# Interface edits in a helical minibinder for a cytidine deaminase

The starting design is a 72-residue minibinder that lays two helices against a cytidine deaminase from Odoribacteraceae, at a site made mostly of loops. All structures and changes in binding described here come from computation, not experiment.

Target sequence: MFYIGGKITKKNRMEKVELKIDYTIYRESYPEEYEDLCRAALNVIKKAYCVYSGFAVGAAVLMNNGEVVCGTNQENVAYPSGLCAERTALFYACSTYPETGIKAIAIAARDHGMEVEDHVTPCGACRQVMAEIVQRYKADFDVIMLGRKRTIMIKASQLLPFSFVMS

Starting design: MSEKERLLIELDRKFREAMRLKRELIPARRAMREIGGPAELKELYRLGMQDYRVSQQIYDIEDRIAEIEANE

Target residues are always labelled as such, and all others belong to the binder. Helix 1 meets target D111, H112 and M114 through F15, M19 and K22, while R29 hydrogen-bonds to the backbone of target Y52 and S53. Helix 2 covers target V51, Y52 and V77 with L41, L44, Y45, M49 and Y52, and ends its run of contacts with salt bridges to target K46 and R110. Each trial is compared with the parent sequence, the best design up to that point.

## Trial 1: I to Y at position 58, E to Y at position 62

With tyrosine at both 58 and 62, predicted affinity falls sharply. In the parent sequence, I58 grazes target R110 and G113, and E62 forms a salt bridge with target R110. The variant cannot be placed reliably. Lost charge pairing and crowding by the rings are both plausible causes, and the edits are dropped.

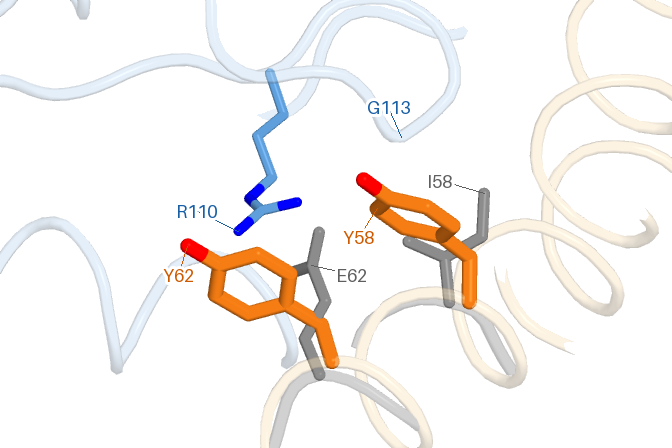
Tyrosines at 58 and 62, laid onto the parent pose near target R110 and G113, with old side chains gray, new ones orange and target residues blue. Here and below, any dashes link polar atoms that lie close in one sampled model; some don't hold up in repeat predictions, and the text doesn't count them.

## Trial 2: A to N at position 18

With asparagine at 18, predicted binding is improved. Alanine only brushes target H112, whereas the amide hydrogen-bonds to its backbone. An exposed loop backbone suits a short polar side chain, and the new bond appears to outweigh the loss of M19 packing on target M114. This variant becomes the parent sequence.

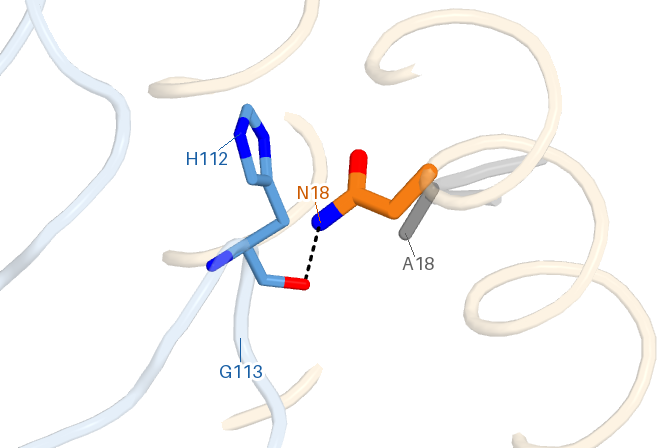
A to N at position 18, with target H112 and G113.

## Trial 3: Y to F at position 45

Phenylalanine at 45 leaves predicted binding essentially unchanged. Either ring rests against target V51 and Y52, suggesting that the hydroxyl adds little. The parent sequence keeps its tyrosine.

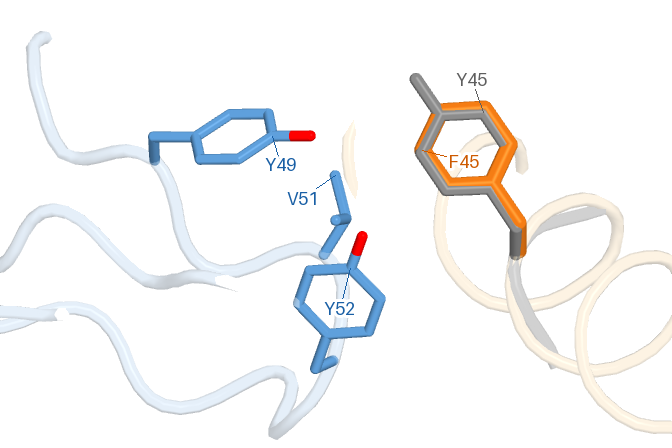
Y to F at position 45, with target Y49, V51 and Y52.

## Trial 4: K to E at position 22, M to K at position 49

Glutamate at 22 with lysine at 49 brings a large predicted loss. K22 normally pairs with target D111 and lies against target H112, while M49 covers target V51. No dependable pose emerges. One edit would set an acid against an acid and the other a charge against a nonpolar surface, so either could be responsible. Neither is kept.

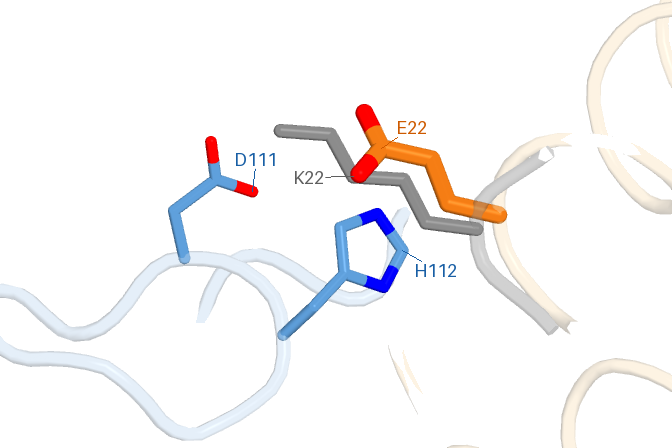
K to E at position 22, with target D111 and H112.

## Trial 5: L to V at position 44, E to R at position 62

Valine at 44 and arginine at 62 are together expected to reduce affinity greatly. The variant's placement is uncertain, but valine may not reach target Y52 as leucine does, and arginine would turn the attraction to target R110 into repulsion. Both edits are discarded.

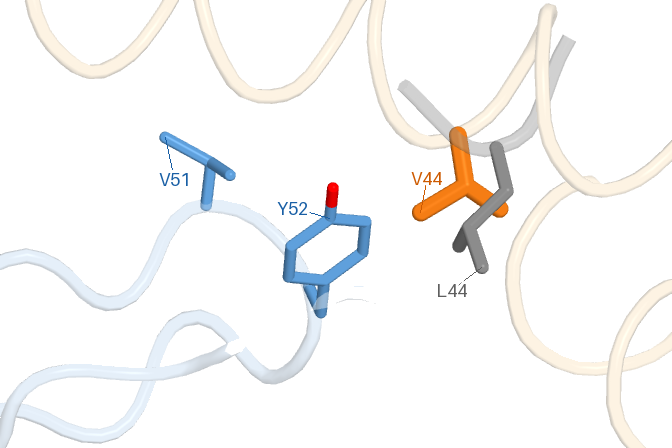
L to V at position 44, with target V51 and Y52.

## Trial 6: L to F at position 41, Q to N at position 56

Predicted affinity falls with phenylalanine at 41 and asparagine at 56. The ring keeps leucine's contact with target V77 and also reaches target Y52. Asparagine, one methylene shorter than glutamine, loses the hydrogen bond to the backbone of target K46. That bond may be worth more than the added packing, though the edits are not tested separately. The parent sequence stands.

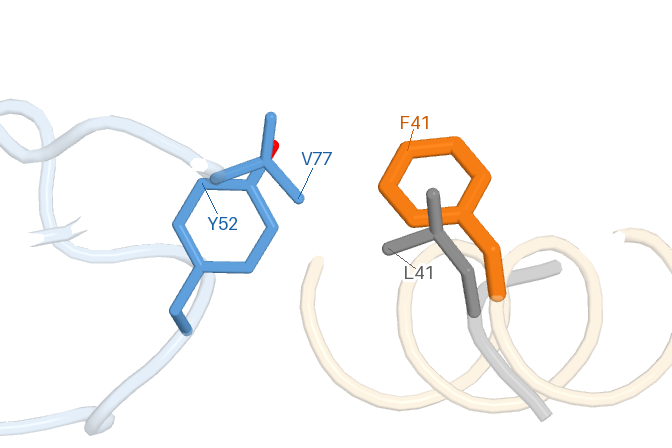
L to F at position 41, with target Y52 and V77.

## Trial 7: Y to R at position 45, Q to L at position 56

Combining arginine at 45 with leucine at 56 gives a predicted loss. R45 trades ring packing on target V51 and Y52 for hydrogen bonds to target Y49 and Y52. L56 touches target K46 but cannot bond to its backbone. Elsewhere, Y59 gains target G113 and binder Y52 loses target C50. The new contacts seem poor substitutes for the old, and the pair is set aside.

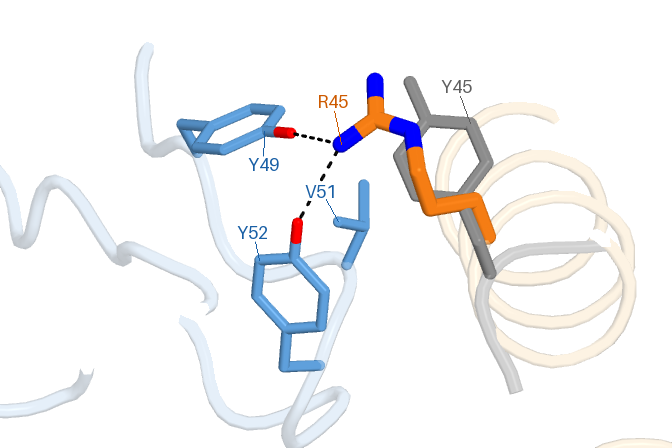
Y to R at position 45, with target Y49, V51 and Y52.

## Trial 8: Y to G at position 45

For glycine at 45, predicted binding is greatly reduced. The ring covering target V51 and Y52 is gone, and no convincing complex is found. Since phenylalanine is tolerated, the ring probably matters, although glycine may also loosen helix 2. Tyrosine stays.

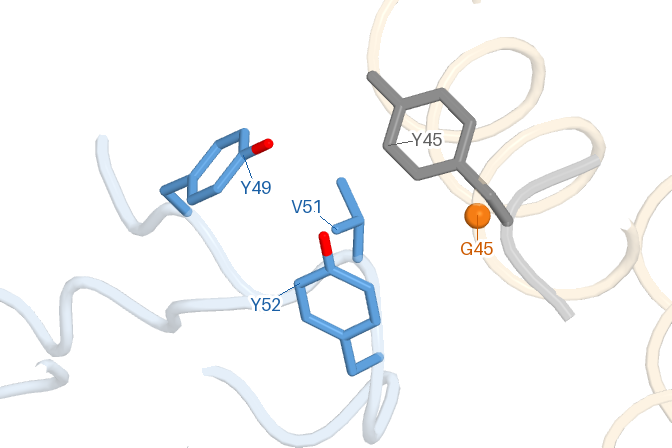
Y to G at position 45, with target Y49, V51 and Y52.

## Trial 9: S to E at position 55, Y to I at position 59

Predicted affinity falls steeply with glutamate at 55 and isoleucine at 59. In the parent sequence, S55 hydrogen-bonds to the backbone of target G113, and Y59 lies against target K46 and R110. The variant's pose is unresolved. Glutamate may be too large for serine's place, and isoleucine lacks a flat face for those long basic side chains. Neither edit is retained.

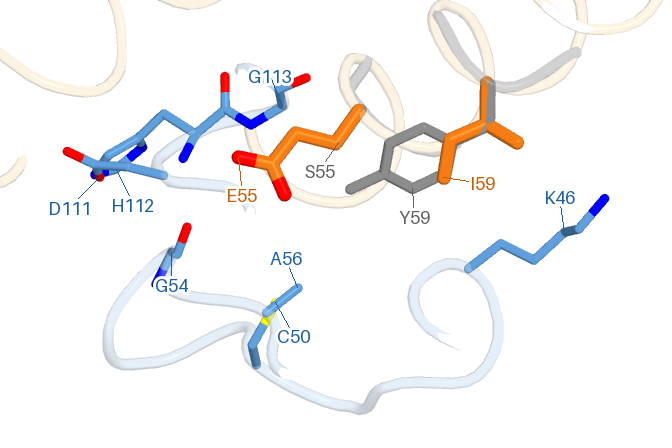
Glutamate at 55 and isoleucine at 59, laid onto the parent pose near target K46, D111, H112 and G113.

## Trial 10: F to W at position 15, Y to A at position 52

Tryptophan at 15 with alanine at 52 is expected to reduce affinity. W15 meets target M114 as phenylalanine does, and Y59 picks up target G113. A52, however, gives up tyrosine's hydrogen bond to the backbone of target A48 and its packing on target C50, and only skims target V51. This is the likelier source of the loss, and the parent sequence is kept.

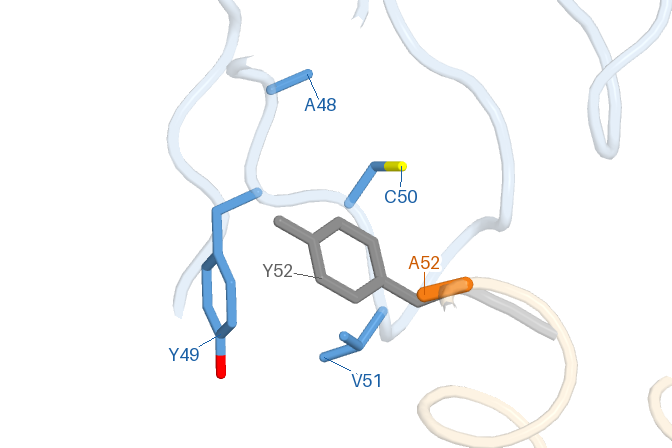
Y to A at position 52, with target A48, Y49, C50 and V51.

## Trial 11: A to V at position 28, I to K at position 35

Predicted affinity rises with valine at 28 in helix 1 and lysine at 35 in the binder's loop. Neither position contacts the target consistently, before or after. Target H112 gains a hydrogen bond from R29 and loses one with D51, but the contacts do not clearly explain the gain. Both edits join the parent sequence.

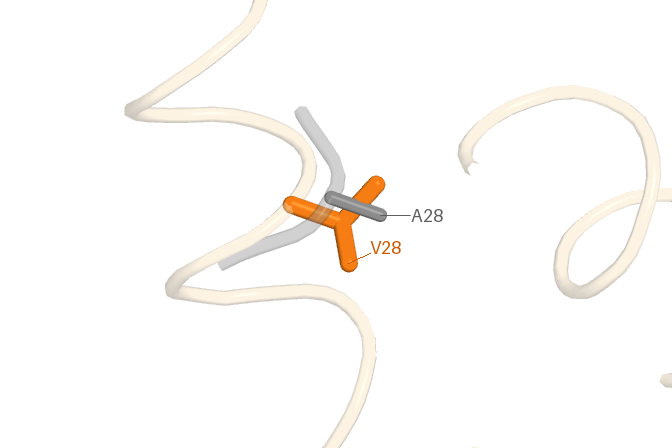
A to V at position 28, with no target residue near enough to draw.

## Trial 12: I to A at position 26, D to S at position 51

Alanine at 26 with serine at 51 yields a predicted gain. Position 26 has no lasting target contact with either side chain, and S51 makes lighter contact with target H112 than aspartate does. No new interaction accounts for the result, and neither edit can be credited alone. Both are carried forward.

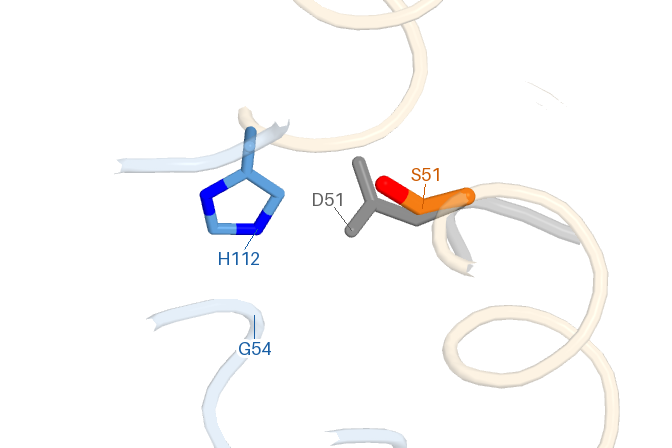
D to S at position 51, with target G54 and H112.

## Trial 13: N to S at position 18, Y to P at position 45

With serine at 18 and proline at 45, predicted binding is reduced. Serine keeps the backbone hydrogen bond to target H112, though not the packing that N18 makes there in this parent sequence. Proline touches target Y52 but loses target V51, and may distort the helix. L41 also leaves target V77, while Y59 gains target G113. Thinner packing plausibly explains the loss, and the edits are dropped.

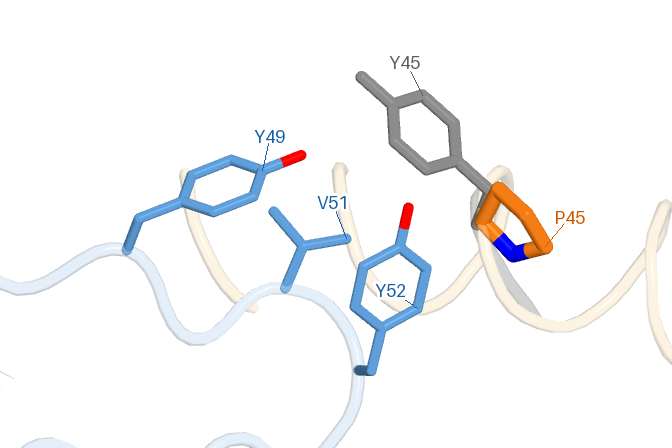
Y to P at position 45, with target Y49, V51 and Y52.

## Trial 14: N to A at position 18, K to A at position 22

Alanines at 18 and 22 produce a predicted loss. A22 still touches target H112, but the salt bridge to target D111 disappears, as does the hydrogen bond from position 18. In line with trial 2, this loop appears to favor polar partners over contact alone. The parent sequence is unchanged.

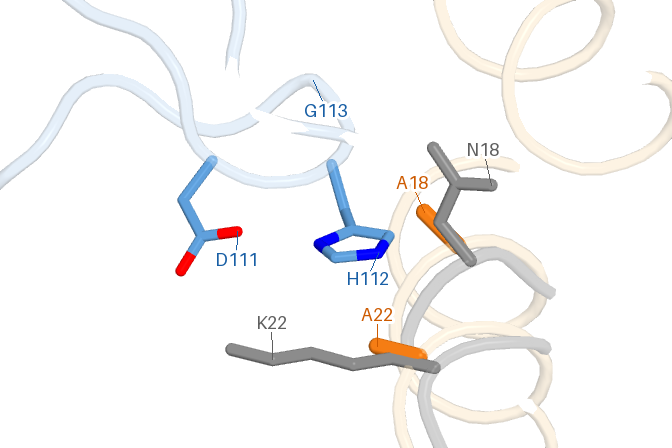
Alanines at 18 and 22, with target D111, H112 and G113.

## Trial 15: N to L at position 18, Y to F at position 45

Predicted affinity falls when leucine at 18 accompanies phenylalanine at 45. F45 preserves the ring contacts, while L18 rests on target H112 without a hydrogen bond. F15 gains target G113, but S55 loses its bond to that residue and binder Y52 loses target C50. Because F45 alone is neutral in trial 3, leucine is the likelier cause. Neither edit is adopted.

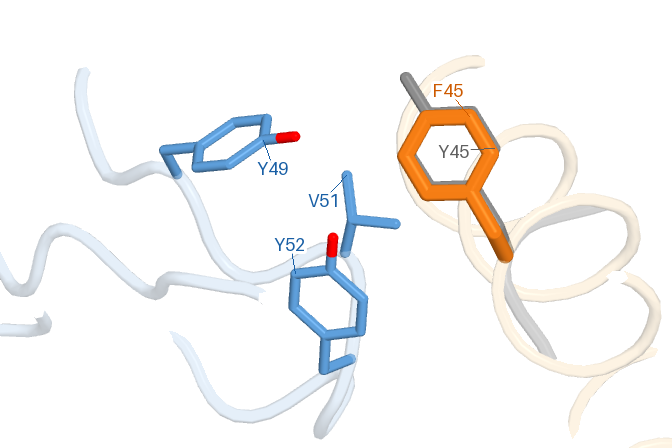
Y to F at position 45, with target Y49, V51 and Y52.

## Trial 16: E to D at position 62, D to F at position 63

Aspartate at 62 with phenylalanine at 63 is expected to reduce affinity. The shorter acid still pairs with target R110, but F63 loses the salt bridge to target K46 and finds no stable partner. New packing of I58 on target G113 and Y59 on target I45 apparently does not compensate. The parent sequence stands.

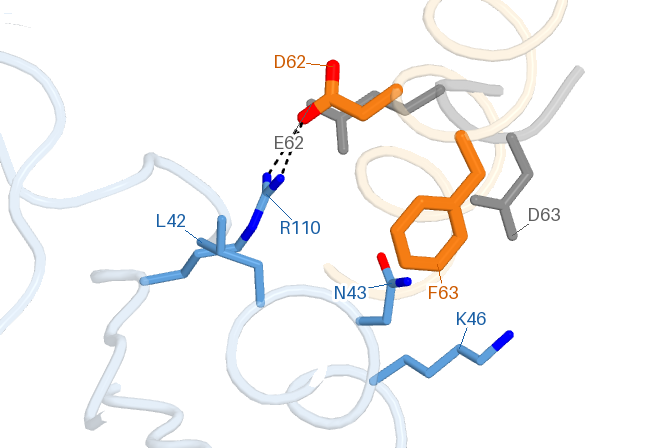
Aspartate at 62 and phenylalanine at 63, with target L42, N43, K46 and R110.

## The final design and what the target favors

The best design comes from trial 12 and carries N18, A26, V28, K35 and S51. Its predicted binding is greatly improved over the start, and its interface is modelled with confidence.

Final design: MSEKERLLIELDRKFRENMRLKRELAPVRRAMREKGGPAELKELYRLGMQSYRVSQQIYDIEDRIAEIEANE

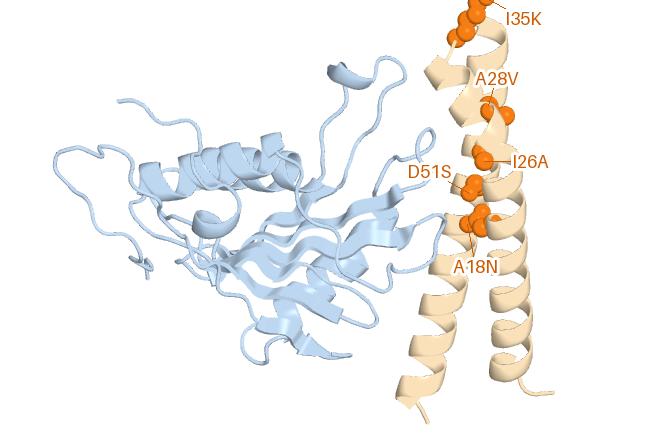
The final complex, with the target pale blue, the binder pale orange and side chains that differ from the start as orange spheres.

The predictions favor an aromatic ring at 45 over target V51 and Y52, and asparagine at 18 to bond with the backbone of target H112. These preferences have the support of single edits.

Paired edits suggest, less firmly, keeping nonpolar side chains at 44 and 49, tyrosines at 52 and 59, and serine at 55 and glutamine at 56 for their backbone hydrogen bonds. They also favor lysine at 22 opposite target D111, and acids at 62 and 63 opposite target R110 and K46. F15, L41 and R29 complete the modelled interface, although R29 is never varied.

The changes to avoid, by these predictions, are reversing or removing the paired charges, stripping the rings from helix 2, and exchanging a hydrogen bond to the target's backbone for nonpolar contact alone.